Editing a minibinder against a Flavobacteriales nucleotidyltransferase

The target is a nucleotidyltransferase from Flavobacteriales.

Target sequence: MNNPIDDEIISENHRKAIHILLDYLEQQSIEYQFTGGLAGNLFGSRWKLHDIDIEVHLESLYTIEKGFQPLVINSVHRYSDEEFEIWLLQLRIENIDVDINAVEDFITKPAIKIETNIENAMDLLFENRPVKVQPLEDIIAYKKLLGRDKDVQELIDLSLKRT

Starting binder sequence: MSLSDLSLDEQAEVAIALIRILRGLATDEDYDRPEAVFPEQIEEWDREEEEEEGGGSSSRERRERRRRRQRQ

The two are predicted to dock like this:
């Protein structure tokens, strides 16, 4: 069955931004995984995509910052809110906000620590192009930690269809 | 027991465990909740492993072979 993702979910500008990111990540052999809403979309969610979220190693954040200098909105910095504290780089590509965080020094608050890593990233297809994606079970655990019950229920339903 | 009898947190744990089983990353403990909720599905997956490897294997042995196969 061929089920392309609707433009209402992933817009033309998102698609352009994703391919621009993939071109660079592949050219530089940067280990990464898509997370957040895009990861959910690639597992079949119909959430309207807003930001593109990516996890990389901390060293790679600095490489990406240098490679995308004209498009950097916020340089690599330590970001903290009530839910977590992370290393974060923020870009804007094709008018799409892109959040890139490091897997190192990922601190969750006030909750049980959830470790993130890239080693178990899944290979999925985006427009017939291989992409590395956060595993569905990790997305569920993260959404559960954040107390986003509607998202958790939807992801549970998606997981049962795939099993 | 059915999935709807569980709290949302417990349902999420079952889903996470099922995904780990399919990916070959599950520990033996990860089977506990899925066996309680979906005993027929777990039995079917165990049966599939037995048919590939011949009869007589324990569930632990079949699950261990599944984990090794999925990693390769």
């Amino acid at each position: 069955m061929n089920n392309p993702i609707d433009d209402e979910i992933i817009s033309e500008n998102h698609r352009k931004a994703i391919h621009i990111l993939l071109d660079y990540l592949e050219q530089q052999s940067i280990e990464y995984q898509f997370t957040g809403g895009l990861a959910g979309n690639l597992f079949g969610s119909r959430w309207k995509l807003h930001d593109i979220d990516i996890e990389v190693h901390l060293e790679s954040l600095y490489t990406i910052e240098k490679g995308f200098q004209p498009l950097v909105i916020n340089s690599v910095h330590r970001y903290s809110d009530e839910e977590f504290e992370i290393w974060l780089l923020q870009l804007r590509i094709e008018n799409i906000d892109v959040d890139i965080n490091a897997v190192e020094d990922f601190i969750t608050k006030p909750a049980i620590k959830i470790e993130t890593n890239i080693e178990n990233a899944m290979d999925l297809l985006f427009e017939n192009r291989p992409v590395k994606v956060q595993p569905l079970e990790d997305i569920i655990a993260y959404k559960k930690l954040l107390g986003r019950d509607k998202d958790v229920q939807e992801l549970i339903d998606l997981s049962l269809k795939r099993t | 027991m059915s999935l709807s009898d569980l709290s949302l947190d417990e349902q999420a744990e079952v889903a996470i465990a099922l995904i780990r089983i399919l990916r070959g990353l599950a520990t033996d403990e990860d089977y506990d909740r899925p066996e309680a909720v979906f005993p027929e599905q777990i039995e079917e997956w165990d049966r599939e492993e037995e048919e590939e490897e011949g009869g007589g294997s324990s569930s632990r042995e079949r699950r261990e072979r599944r984990r090794r196969r999925q990693r390769q």

All structures and effects on binding described here come from a prediction model, not from experiment.

The first variant changes binder Leu8 to Asp, and predicted binding is reduced. In the starting design, which serves as the parent, Leu8 lies in the first helix against target Asp149, Val152 and Gln153. The variant has no reliable modelled placement. Aspartate probably suits this spot poorly because it removes nonpolar surface and brings a negative charge toward Asp149.

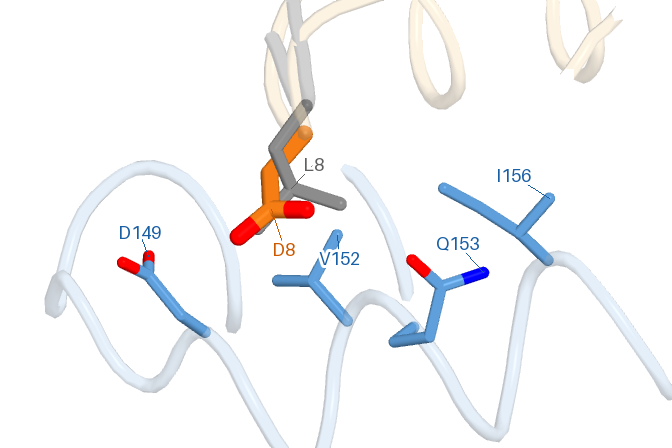
Leu8 to Asp is overlaid on the parent's pose, with the old side chain gray, the new one orange, and target Asp149, Val152, Gln153 and Ile156 blue. In every panel, a dashed line is a polar contact in that particular model; the discussion ignores those that don't recur across predictions.

Changing Leu3 to Lys, Ala12 to Gly and Glu13 to Gln together gives a predicted loss. In the parent, Leu3 grazes target Leu160, Ala12 rests on target Lys144, and Glu13 forms a salt bridge with that lysine. The model cannot place the variant with confidence. Glycine may loosen the helix and glutamine gives up the charge pairing, but the effects cannot be separated.

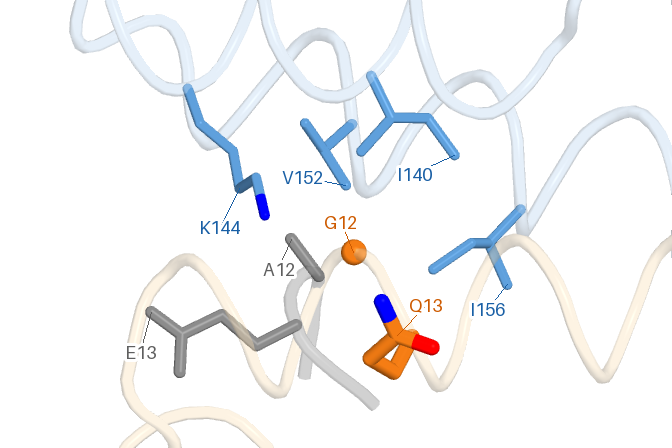
Ala12 to Gly and Glu13 to Gln are shown with target Ile140, Lys144, Val152 and Ile156.

With Arg20 to Thr, the design is less likely to bind, by the model. Arg20, in the first helix, only brushes target Glu137, yet the variant's position becomes uncertain. So light a contact explains little, although losing a positive charge near the glutamate, or threonine's weaker preference for helices, could contribute.

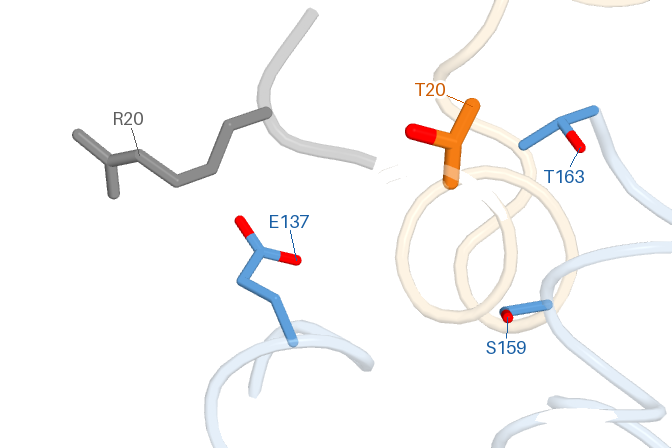
Arg20 to Thr is overlaid on the parent's pose beside target Glu137, Ser159 and Thr163.

A variant combining Gln11 to Ile, Ala12 to Ser and Ile19 to Ser scores below the parent. Before the edits, Gln11 skims target Gln153 and Ile156, Ala12 meets target Lys144, and Ile19 lies against target Leu136, Glu137 and Ser159. Afterward, no dependable arrangement emerges. Burying serine hydroxyls may be costly, but no single edit can be blamed.

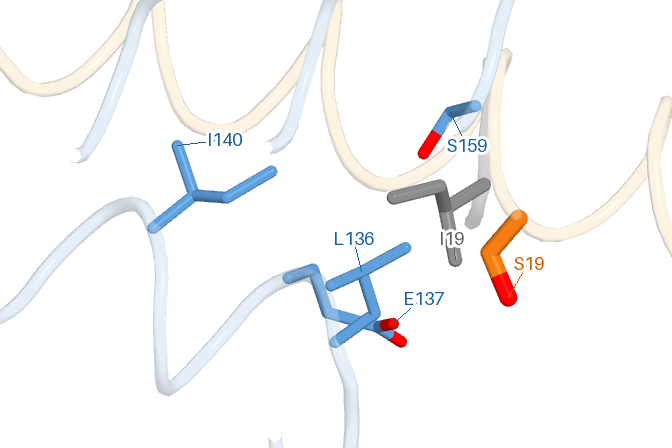
Ile19 to Ser is shown with target Leu136, Glu137, Ile140 and Ser159.

The next variant carries Leu8 to Ile, Glu13 to Asp and Leu25 to Ile, and predicted affinity increases. Ile8 still meets target Asp149, Val152 and Gln153, Asp13 keeps the salt bridge to target Lys144, and loop residue 25 stays at the fringe of target Glu137. Elsewhere, binder Asp9 comes near the like charge of target Asp149, and binder Arg23 loses a hydrogen bond to the backbone of target Asn120. These contacts do not explain the gain. All three edits pass into the new parent.

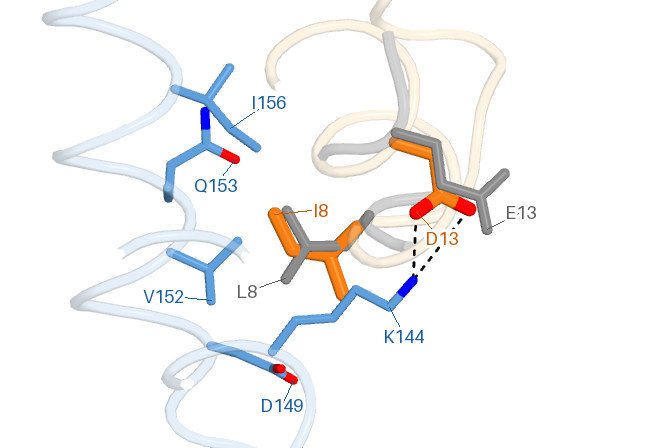
Leu8 to Ile and Glu13 to Asp appear with target Lys144, Asp149, Val152, Gln153 and Ile156.

Asp9 to Asn leaves predicted binding essentially unchanged. Either side chain leans from the first helix onto target Lys144, and the neutral amide removes the like-charge pairing with target Asp149. That repulsion apparently costs little, or its relief is offset by weaker attraction to the lysine. The parent keeps Asp9.

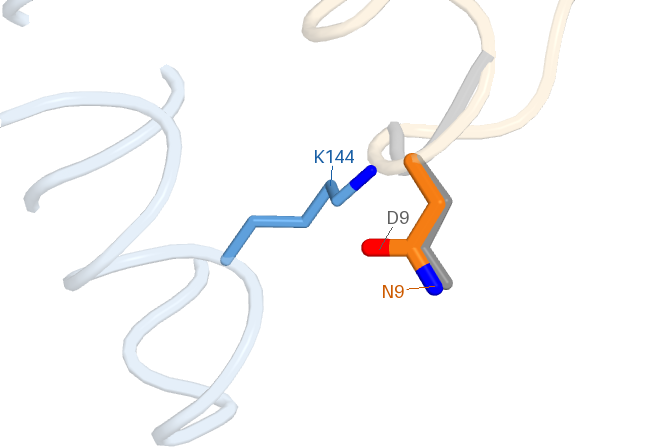
Asp9 to Asn is shown beside target Lys144.

When Ile19 is changed to Leu, predicted binding is improved. Leucine touches the same target residues, Leu136, Glu137 and Ser159, while binder Trp45, in the third helix, recovers a contact with target Thr163 seen in the starting design. Leucine branches farther from the backbone than isoleucine, which may suit both the first helix and the space available. This variant becomes the parent.

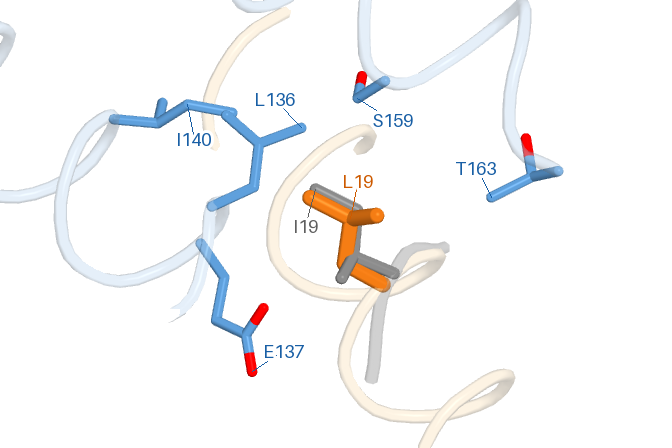
Ile19 to Leu appears among target Leu136, Glu137, Ile140, Ser159 and Thr163.

The Ser57 to Gly variant scores about level with the parent. Neither residue makes lasting contact with the target from this loop, so the added flexibility seems to matter little. The edit is not kept.

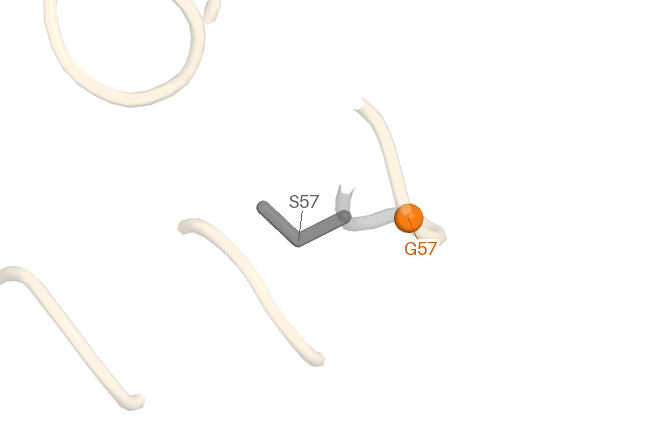
Ser57 to Gly is shown, with no target residue near enough to draw.

Arg60 to Ser produces no clear predicted change. This position in the fourth helix has no stable target partner before or after, which probably explains why its charge is dispensable. The parent stays as it is.

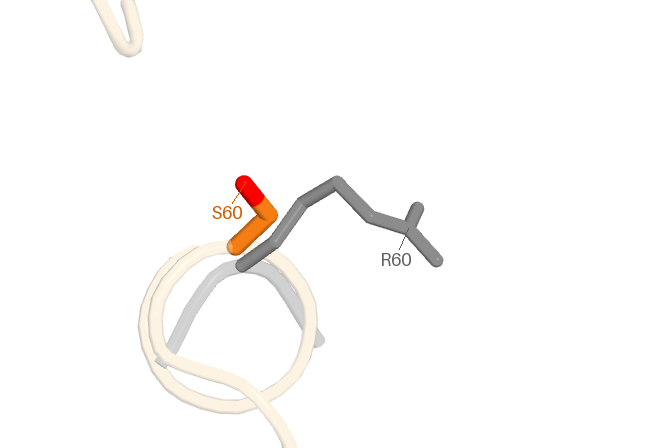
Arg60 to Ser is shown, with no target residue in drawing range.

Combining Ser4 to Glu, Pro34 to Tyr, Arg60 to Ser and Gln70 to Phe gives a predicted gain. None of these positions, spread over a loop and the second and fourth helices, steadily touches the target in either design. Even so, binder Ala12 now meets target Ile156, and binder Ala15 and Leu18 meet target Leu160, while Trp45 parts from target Thr163. The effect seems indirect, perhaps a change in how the first helix is seated. Arg60 to Ser does little alone, and the other edits are not tested separately. All four are carried forward.

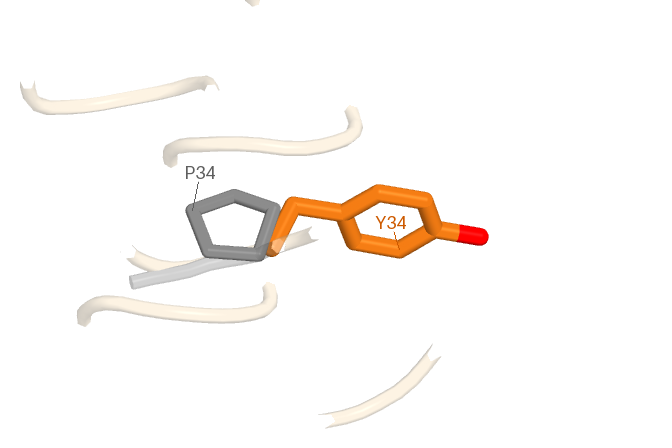
Pro34 to Tyr is shown, with no target residue close enough to include.

With Leu19 to Ala, the design is more likely to bind, by the model. Alanine retains the contact with target Glu137 but gives up Leu136 and Ser159. Meanwhile, the backbone of binder Ala15 gains a hydrogen bond to target Ser159, and binder Leu22 reaches target Arg162. The bond from Arg23 to target Asn120, which comes and goes between designs, is lost. A smaller side chain may let the helix settle closer, which also suggests that lost bulk alone does not explain the earlier result with Ser19. Ala19 joins the parent.

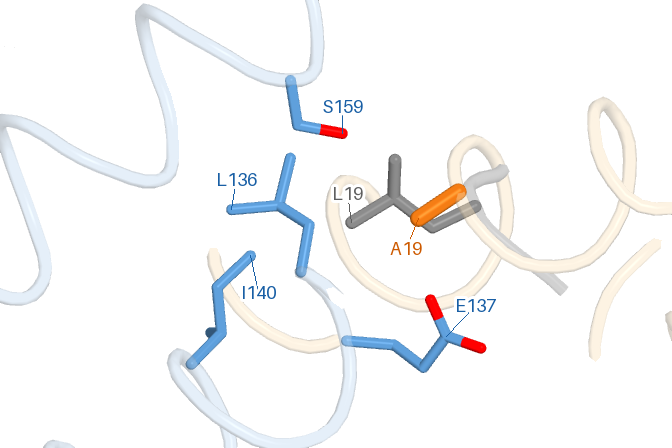
Leu19 to Ala appears with target Leu136, Glu137, Ile140 and Ser159.

Changing Ala12 to Gln causes a large predicted loss. The parent's methyl group sits against target Ile156, whereas the variant finds no convincing placement. A long polar side chain probably has neither the room nor the hydrogen-bonding partners it needs here.

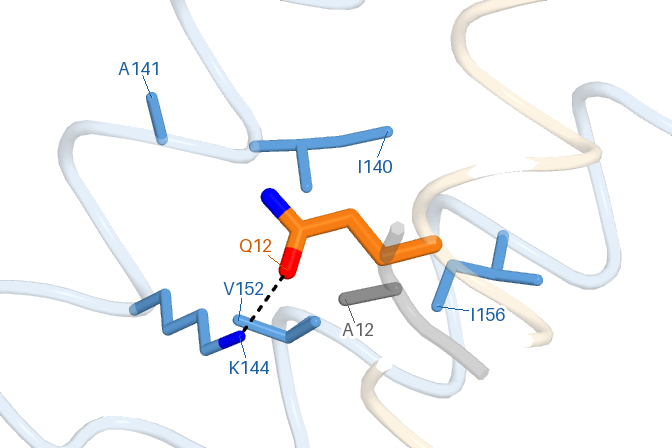
Ala12 to Gln is shown with target Ile140, Ala141, Lys144, Val152 and Ile156.

The Ala15 to Leu variant scores far below the parent. Ala15 nestles against target Ile156 and Leu160, with its backbone bonded to target Ser159. With leucine, the model is unsure where the binder sits. Since leucine matches the nonpolar character of this patch, its size is the likelier problem.

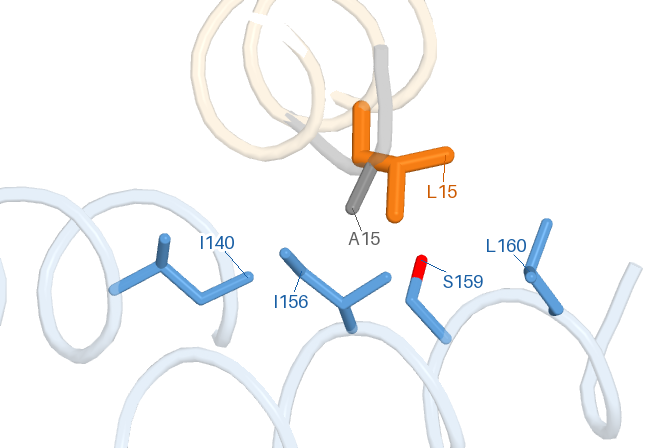
Ala15 to Leu is shown with target Ile140, Ile156, Ser159 and Leu160.

For Ala15 to Thr, predicted affinity decreases sharply. Threonine still touches target Ile156 but loses Leu160 and the hydrogen bond to Ser159. Binder Gln11 and Ala12 also leave target Ile156, and Ile8 leaves target Asp149, which binder Asp9 again approaches. The return of the bond from Arg23 to target Asn120 does not compensate. Even a modest branched side chain appears to push the helix out of position.

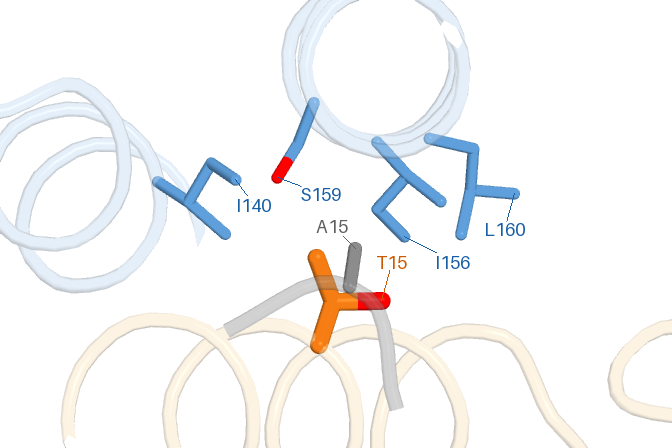
Ala15 to Thr appears beside target Ile140, Ile156, Ser159 and Leu160.

Another variant brings together Gln11 to Leu, Val14 to Leu, Trp45 to Tyr and Glu61 to Ser, and predicted binding is greatly reduced. In the parent, Gln11 lies on target Ile156, Val14 grazes target Leu160, Trp45 is back on target Thr163, and Glu61 has no steady partner. The variant yields no trustworthy complex, so the cause is unresolved, although making position 11 nonpolar is evidently no guarantee of a gain.

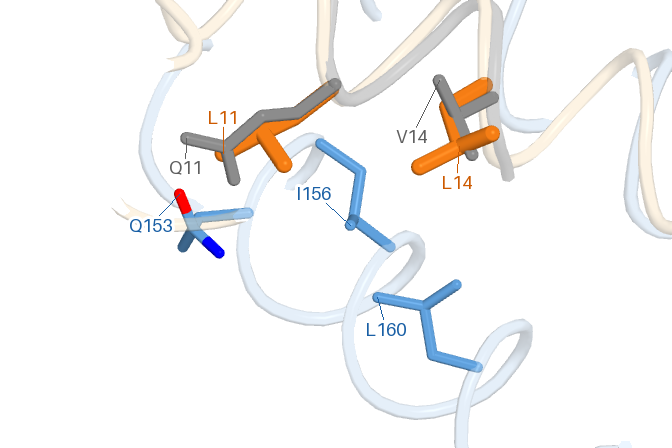
Gln11 to Leu and Val14 to Leu are shown with target Gln153, Ile156 and Leu160.

Ala12 to Met makes the design much less likely to bind, by the model. Where alanine touches only target Ile156, methionine also reaches Ile140, Lys144 and Val152. Binder Asp9 trades its packing on target Lys144 for a salt bridge, Val14 meets target Leu160, and Arg23 bonds to target Asn120. However, binder Ile8 loses target Asp149 and Val152. The added bulk may displace the start of the helix, so more contacts need not mean a better fit.

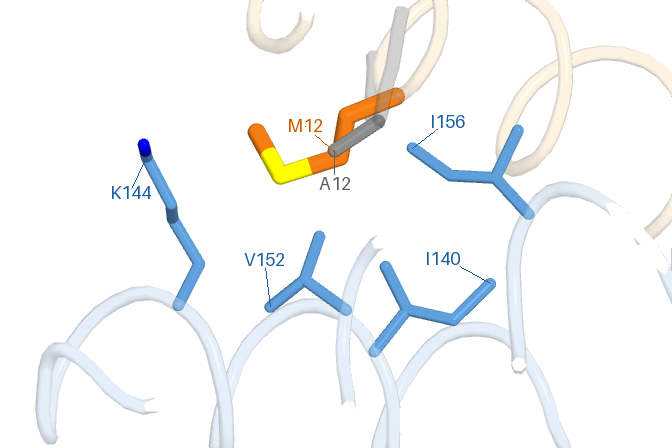
Ala12 to Met is shown with target Ile140, Lys144, Val152 and Ile156.

The best design overall is the parent produced by Leu19 to Ala, which scores far above the start and has a confidently predicted interface. It differs from the start by Ser4 to Glu, Leu8 to Ile, Glu13 to Asp, Ile19 to Ala, Leu25 to Ile, Pro34 to Tyr, Arg60 to Ser and Gln70 to Phe.

Final binder sequence: MSLEDLSIDEQADVAIALARILRGIATDEDYDRYEAVFPEQIEEWDREEEEEEGGGSSSSERRERRRRRFRQ

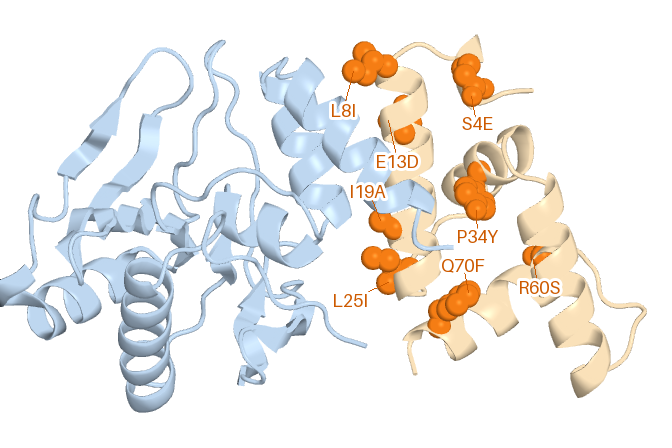
The whole final complex shows the target in pale blue and the binder in pale orange, with side chains that differ from the start as orange spheres.

Against this target, the predictions favor a first helix that lies close to the surface, with alanine at binder positions 12, 15 and 19. Ala12 and Ala15 face the target's nonpolar patch around Ile156 and Leu160, and the Ala15 backbone bonds to target Ser159. Larger nonpolar binder residues surround them: Ile8 on target Asp149 and Val152, Ile16 on target Glu137, Ile140 and Ala141, and Leu3, Leu18, Leu22, Phe38 and Trp45 along target Leu160, Arg162 and Thr163. The favored design also pairs an acidic residue 13 with target Lys144 and places Arg20 and Arg23 by target Glu137, though many of these supporting contacts are not tested individually.

The predictions disfavor a negative charge at binder position 8, threonine in place of Arg20 and, most strongly, side chains larger than alanine at positions 12 and 15.